# Editing a minibinder against a Paenibacillaceae nucleotidyltransferase family protein

This site asks a binder to handle different kinds of chemistry side by side. An exposed strand offers backbone hydrogen bonds, while a neighboring helix mixes nonpolar side chains with acidic ones, which are costly to bury without a polar partner. The target is a nucleotidyltransferase family protein from Paenibacillaceae, and the binder is a 70-residue minibinder.

Target sequence: MRPHELFPIIERLEKCNITYSLGGSAVLYDLKLVDAVNDWDITVDCAKETLIEAIQDYDWAEQKSGDHPFASQYRIKIDSLNIEFIGYFALHTDHGVLRLPVSHVGTWDGIPVSSPEIWYVAYYLMNRKTKANLLLNYLKENRSTVNAALIRQLINTKMLNDELEQELGSLCN

Starting binder: QRRDRVSSMDLEGWSDEELARFLEYLQQMLAGGSSSARRRSVYRHFEREVRREQRRRRRSGSGSDSEDDQ

Folding the sequences together gives this model.
Amino acid sequence: MRPHELFPIIERLEKCNITYSLGGSAVLYDLKLVDAVNDWDITVDCAKETLIEAIQDYDWAEQKSGDHPFASQYRIKIDSLNIEFIGYFALHTDHGVLRLPVSHVGTWDGIPVSSPEIWYVAYYLMNRKTKANLLLNYLKENRSTVNAALIRQLINTKMLNDELEQELGSLCN
Amino acid sequence: QRRDRVSSMDLEGWSDEELARFLEYLQQMLAGGSSSARRRSVYRHFEREVRREQRRRRRSGSGSDSEDDQ
Repeated sequence: MRPHELFPIIERLEKCNITYSLGGSAVLYDLKLVDAVNDWDITVDCAKETLIEAIQDYDWAEQKSGDHPFASQYRIKIDSLNIEFIGYFALHTDHGVLRLPVSHVGTWDGIPVSSPEIWYVAYYLMNRKTKANLLLNYLKENRSTVNAALIRQLINTKMLNDELEQELGSLCN
Repeated sequence: QRRDRVSSMDLEGWSDEELARFLEYLQQMLAGGSSSARRRSVYRHFEREVRREQRRRRRSGSGSDSEDDQ
């Protein structure tokens, strides 16, 4: 799948002033850590009704949410485009609920792509070790690109365990 | 910080119809004026790439099989 397939959706999101970014495997693909994207994960920081208005012409369907560790407010799919929207992305931790706000440090074909720091934490918490390690190793090998302010923001939530805090903190040295 | 990137597309694998449809979409978005500057810059890039491939096909005689009937 290629980013230009998203252009009609991206125009709708931007017309409605929706804060969004590509997440999930698109982050890995953009960093050349995987060879393909099979579905699009788009995180949005907006009310569900706002998203639905933007995509109302599409065959959208709301998905059941709340499976551990998923703590996001909603999920909406457009199956024909292989798109899943994740509303107010959040995950359960042993310390509470970690909100993962939309964040990006660059674009891919003009589409905001989420931060590898955010998705390292997300994959770590979801026990997706292979993907988490791909992102961690990328950050270790590319320390000049590390977003230290974002890492400190994540640590300051107090929602991370000691291992994750130590690993994130070490990227800022 | 990561920088903005614009893909290189392998347009040689696209059909003439796919190229024409994509070009029409890009031209409609550029003419409409509602897209952000970032979006418009991406659309102009891809418009140039599609037009370059279409010109390449015309120079290589992509309709030459039809011309064999003439």

Nothing here has been assayed, so structures and binding outcomes alike are model predictions. Each design is built on the current lead, initially the starting binder, and all edits are to the binder.

## V42H

In terms of binding the target, V42H presumably makes the binder inferior to the current lead. V42, in the binder's second helix, rests against target F7 and D109, whereas histidine meets target G110. The pose shifts, and binder D4 and R5 lose their hydrogen bonds to target T107. The larger, more polar ring may fit poorly enough to pull the binder's strand out of place.

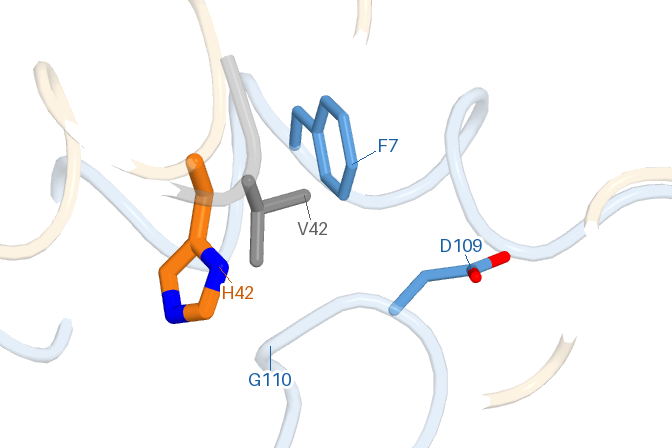
V42H, with the old side chain in gray, the new one in orange and target F7, D109 and G110 in blue. In every panel, a dashed line is a polar contact in that particular model; the discussion ignores those that don't recur across predictions.

## R39L

Applied to this binder, R39L is predicted to benefit binding, and it becomes the current lead. The second-helix arginine lies across target F7, I10, E14 and G110 and hydrogen-bonds to the backbone of D109 and G110. Leucine keeps only the G110 contact, so the contacts do not explain the gain. Perhaps a compact, helix-friendly side chain costs less to bury than a flexible, charged one.

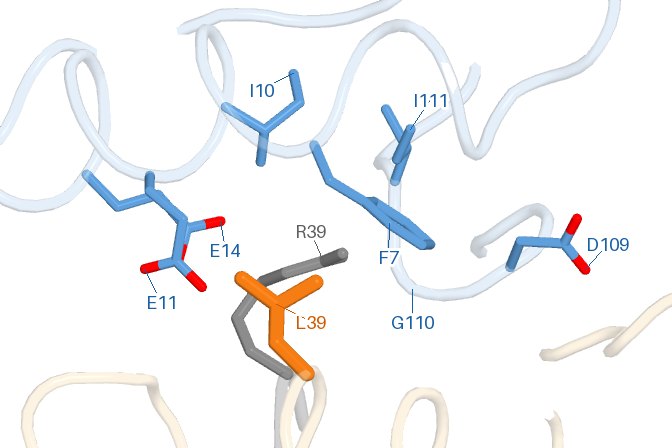
R39L among target residues including F7, I10, E14 and G110.

## E17A

E17A, placed in the current lead, leaves predicted binding about where it was and is not kept. Neither side chain at this first-helix position steadily touches the target. New contacts elsewhere, including a salt bridge from binder R3 to target D30, bring no clear benefit.

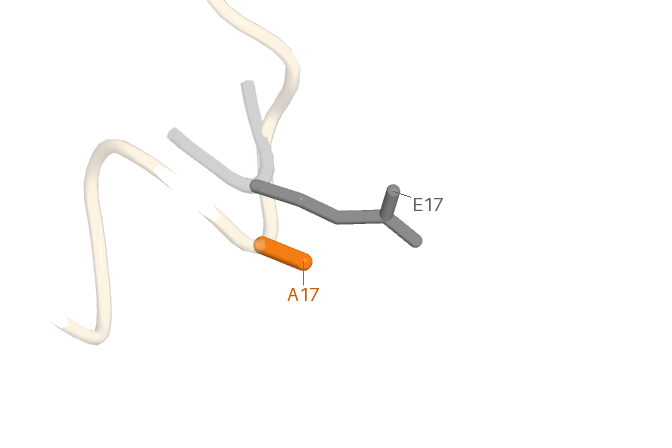
E17A, with no target residue close enough to draw.

## M9N

The M9N variant's modelled binding is weaker than the current lead's. Methionine reaches from a binder loop to target H4, while asparagine finds no steady partner. Binder W14 and E18 pick up target R2, but the second helix loses contacts with target D109 and G110. A short amide probably cannot replace methionine's nonpolar reach.

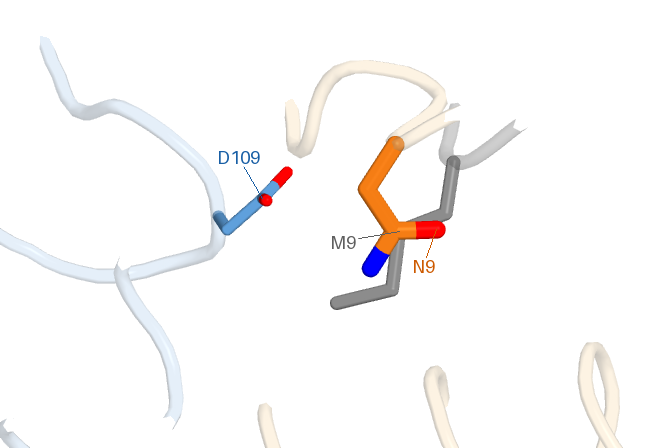
M9N near target D109, with the old binder laid onto the new pose.

## V6I

Relative to the current lead, V6I makes the computed interaction stronger, and it is carried forward. This residue, just past the binder's strand, only grazes target D109 in either form. However, binder R3 gains a backbone hydrogen bond with target V105, and binder S7 regains one to target W108 that disappeared with R39L. Isoleucine may act indirectly by settling its neighbors.

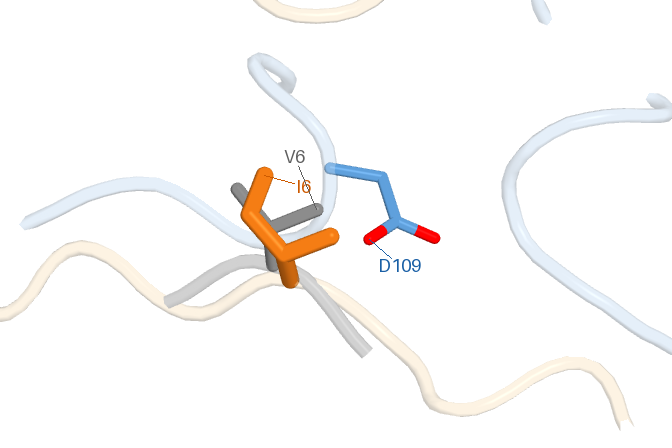
V6I beside target D109.

## M9S

With M9S included, the binder is expected to underperform the current lead. The loop again loses its contact with target H4, and a new salt bridge from binder R3 to target D30 does not compensate. Serine, like asparagine, seems too short and polar for this position.

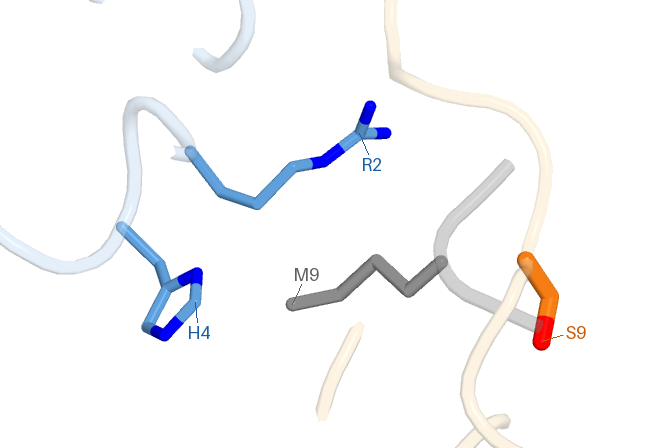
M9S with target R2 and H4.

## Q1R, R5Q, S35K and L39F

Together, Q1R, R5Q, S35K and L39F presumably make the binder inferior to the current lead. At the binder's N-terminus, arginine loses glutamine's hydrogen bond to the backbone of target T145. In the strand, Q5 keeps the backbone pairing but trades a salt bridge with target D30 for hydrogen bonds to D30 and K32.

The binder's loop residue K35 loses serine's hydrogen bond to target E11, while binder F39 spreads onto target I10, E14 and I111. The polar losses may outweigh the added packing, but no single edit can be blamed.

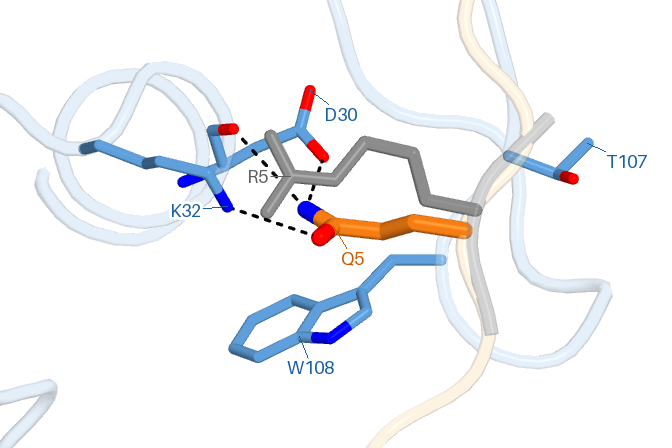
R5Q with target D30, K32, T107 and W108.

## R3V

R3V is predicted to be neutral for binding, so the current lead stands. In the binder's strand, arginine pairs with the backbone of target V105 and T107 and hydrogen-bonds to target Y138. Valine merely brushes target G106 and T107. The contacts do not explain why that loss is tolerated.

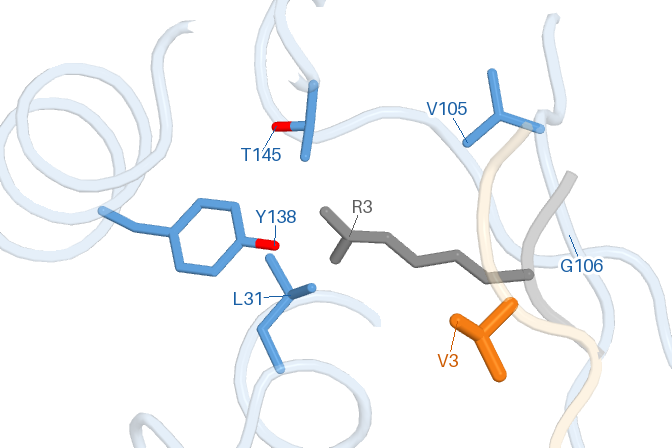
R3V with target L31, V105, G106, Y138 and T145.

## M9L, D10P, Y25W and S62D

M9L, D10P, Y25W and S62D jointly shift predicted binding favorably, and all four enter the current lead. In the binder's loop, L9 keeps target H4 and adds target R2, which P10 also touches where aspartate had no steady partner. In the first helix, W25 covers target F7 and P8 as tyrosine did. Binder position 62 has no steady contact either way.

More nonpolar surface against the target's N-terminal region is a plausible reason, though the credit belongs to the group.

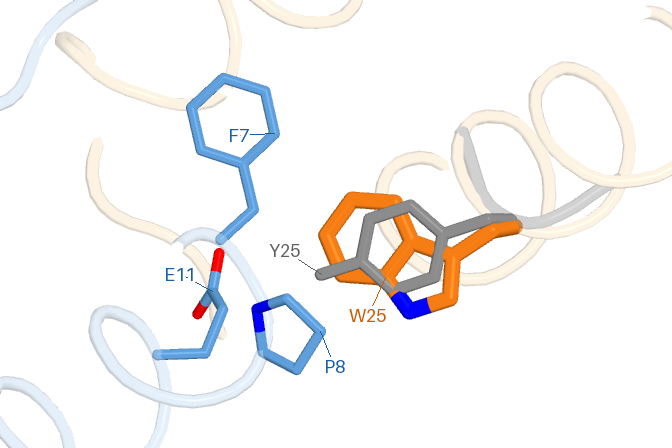
Y25W with target F7, P8 and E11.

## D4L

For the D4L variant, computed binding is far weaker than that of the current lead. This strand aspartate hydrogen-bonds to both the backbone and the side chain of target T107. Leucine's side chain cannot accept hydrogen bonds, and it only skims target T107 and D109. That suggests D4 is a polar anchor for the strand.

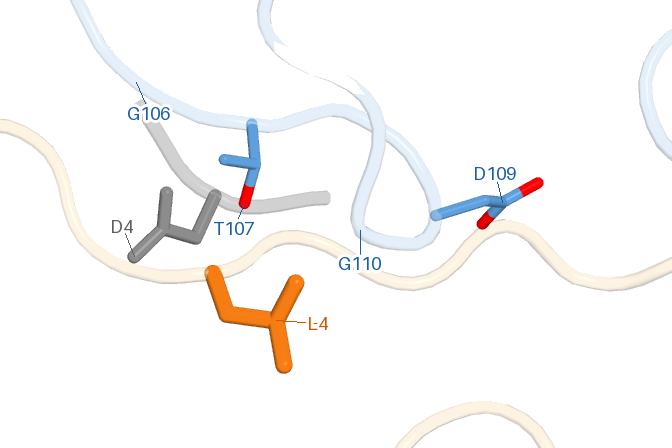
D4L with target G106, T107, D109 and G110.

## Q54L

Relative to the current lead, Q54L makes the modelled interaction neither stronger nor weaker, and it is dropped. This second-helix position has no lasting target contact before or after, so the added hydrophobic surface apparently goes unused.

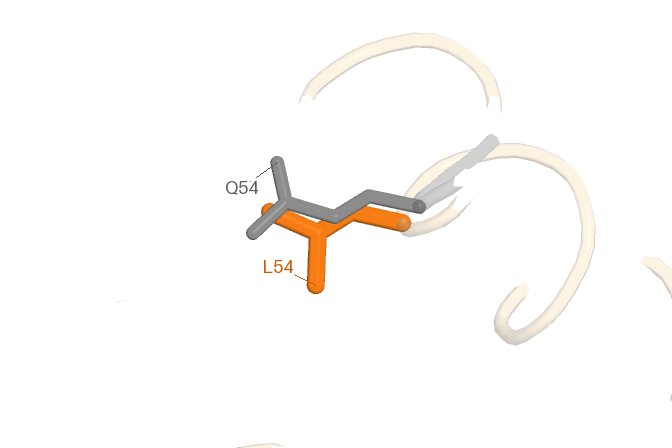
Q54L, with no target residue near enough to show.

## R55E

With R55E, the binder is expected to track the current lead closely, and arginine stays. Neither residue engages the target from this part of the second helix, which probably explains why even a charge reversal matters little.

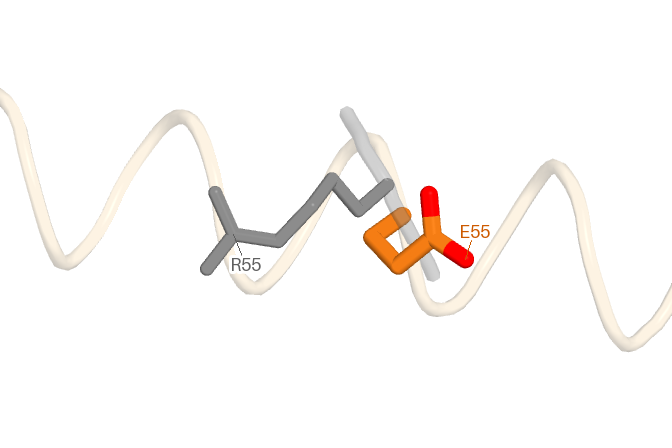
R55E, with no target residue within drawing range.

## Q1I, S7R, L9V and R38Y

Combining Q1I, S7R, L9V and R38Y is predicted to make the binder far inferior to the current lead. Binder I1 loses glutamine's faint contacts. In the binder's loop, R7 abandons serine's hydrogen bonds to target W108 and D109 for a salt bridge with target D30, and V9 moves from target R2 and H4 to D109. Second-helix Y38 keeps target G110 but loses the salt bridge to target E14.

The pose shifts, and binder D4 and R5 lose their bonds to target T107, as with V42H. That disruption likely contributes, though it cannot be traced to one edit.

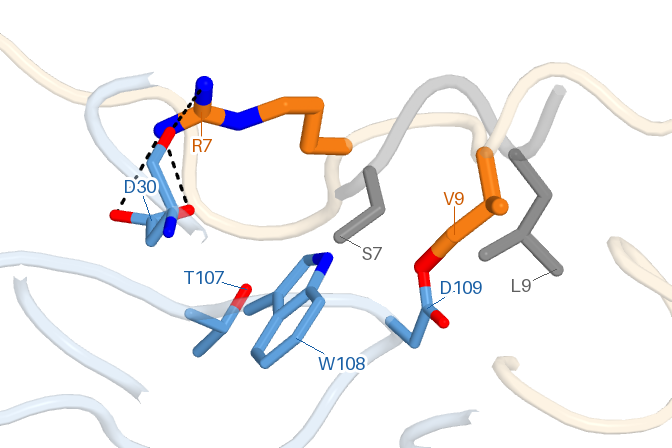
S7R and L9V with target D30, T107, W108 and D109, the old binder laid onto the new pose.

## R3F, D4Q, I6V and F22Y

R3F, D4Q, I6V and F22Y are together predicted to be highly detrimental to binding. In the binder's strand, F3 loses the backbone pairing with target V105 and T107, and Q4 loses aspartate's bonds to T107. Binder V6 still grazes target D109, while first-helix Y22 has only a light touch on target H4, where phenylalanine sat snugly. The result fits D4L, but it also reverses the helpful V6I, so D4Q's share is uncertain.

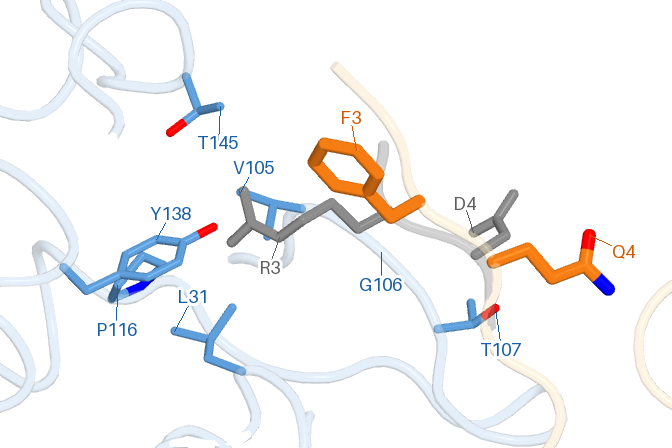
R3F and D4Q with target residues including V105, G106 and T107.

## S8D

Placed in the current lead, S8D leaves computed binding essentially unchanged and is not adopted. Neither loop residue holds a target contact, and binder P10 loses its contact with target R2 at no evident cost.

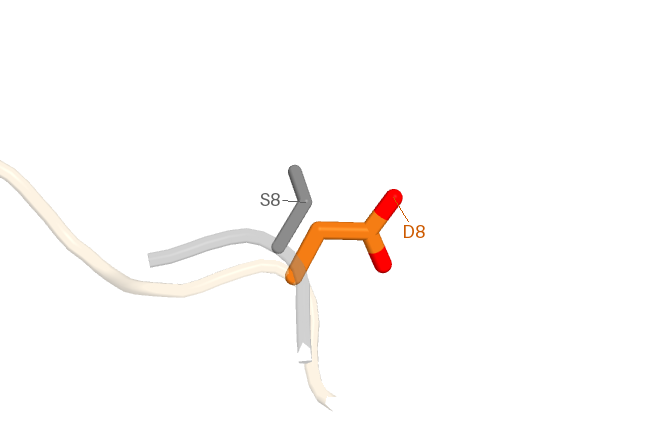
S8D, with no target residue close enough to appear.

## S15T

The S15T variant's predicted binding is on par with that of the current lead, which stays. The extra methyl group sits in a binder loop, where neither serine nor threonine steadily meets the target.

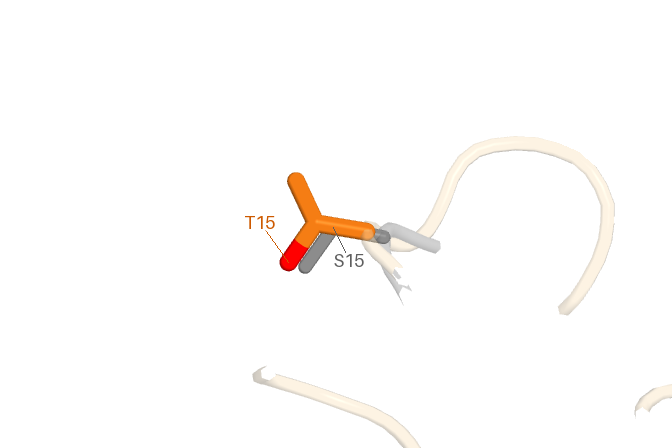
S15T, with no target residue near enough to draw.

## What this target wants from a binder

The best design carries V6I, M9L, D10P, Y25W, R39L and S62D. It is predicted to bind far better than the starting binder, and its interface is modelled with confidence.

Final binder: QRRDRISSLPLEGWSDEELARFLEWLQQMLAGGSSSARLRSVYRHFEREVRREQRRRRRSGDGSDSEDDQ

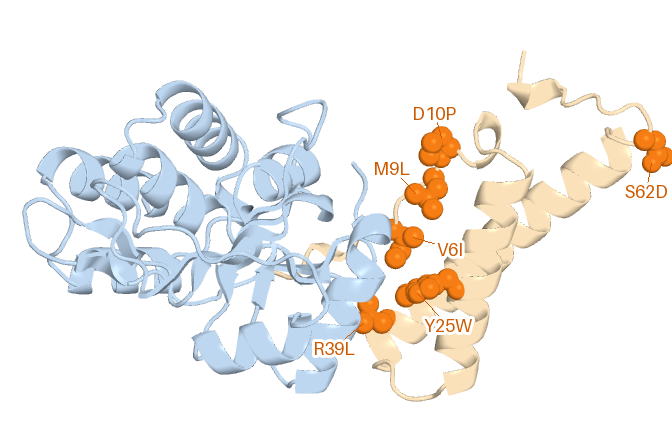
The final complex, with the target in pale blue, the binder in pale orange and side chains that differ from the start as orange spheres.

The predictions favor a binder strand whose positions 3 and 5 pair with the backbone of target V105, T107 and D109. Aspartate at binder position 4, bonded to target T107, has the clearest support. The best model also has binder R5 paired with target D30, isoleucine at position 6, and binder S7 bonded to target W108 and D109.

Against the target's N-terminal helix, the predictions favor nonpolar side chains: leucine or methionine at binder position 9 for target H4, and leucine over arginine at 39. Binder aromatics W14, F22, W25, Y43 and F46 cover target H4, F7 and P8, while binder S35 and R38 partner target E11 and E14, though none of these is tested alone.

The models disfavor short polar residues at binder position 9, histidine at 42, and edits that break D4's hold on target T107. The edits tried at binder positions 8, 15, 17, 54 and 55, which lack steady target contacts, offer no predicted gain.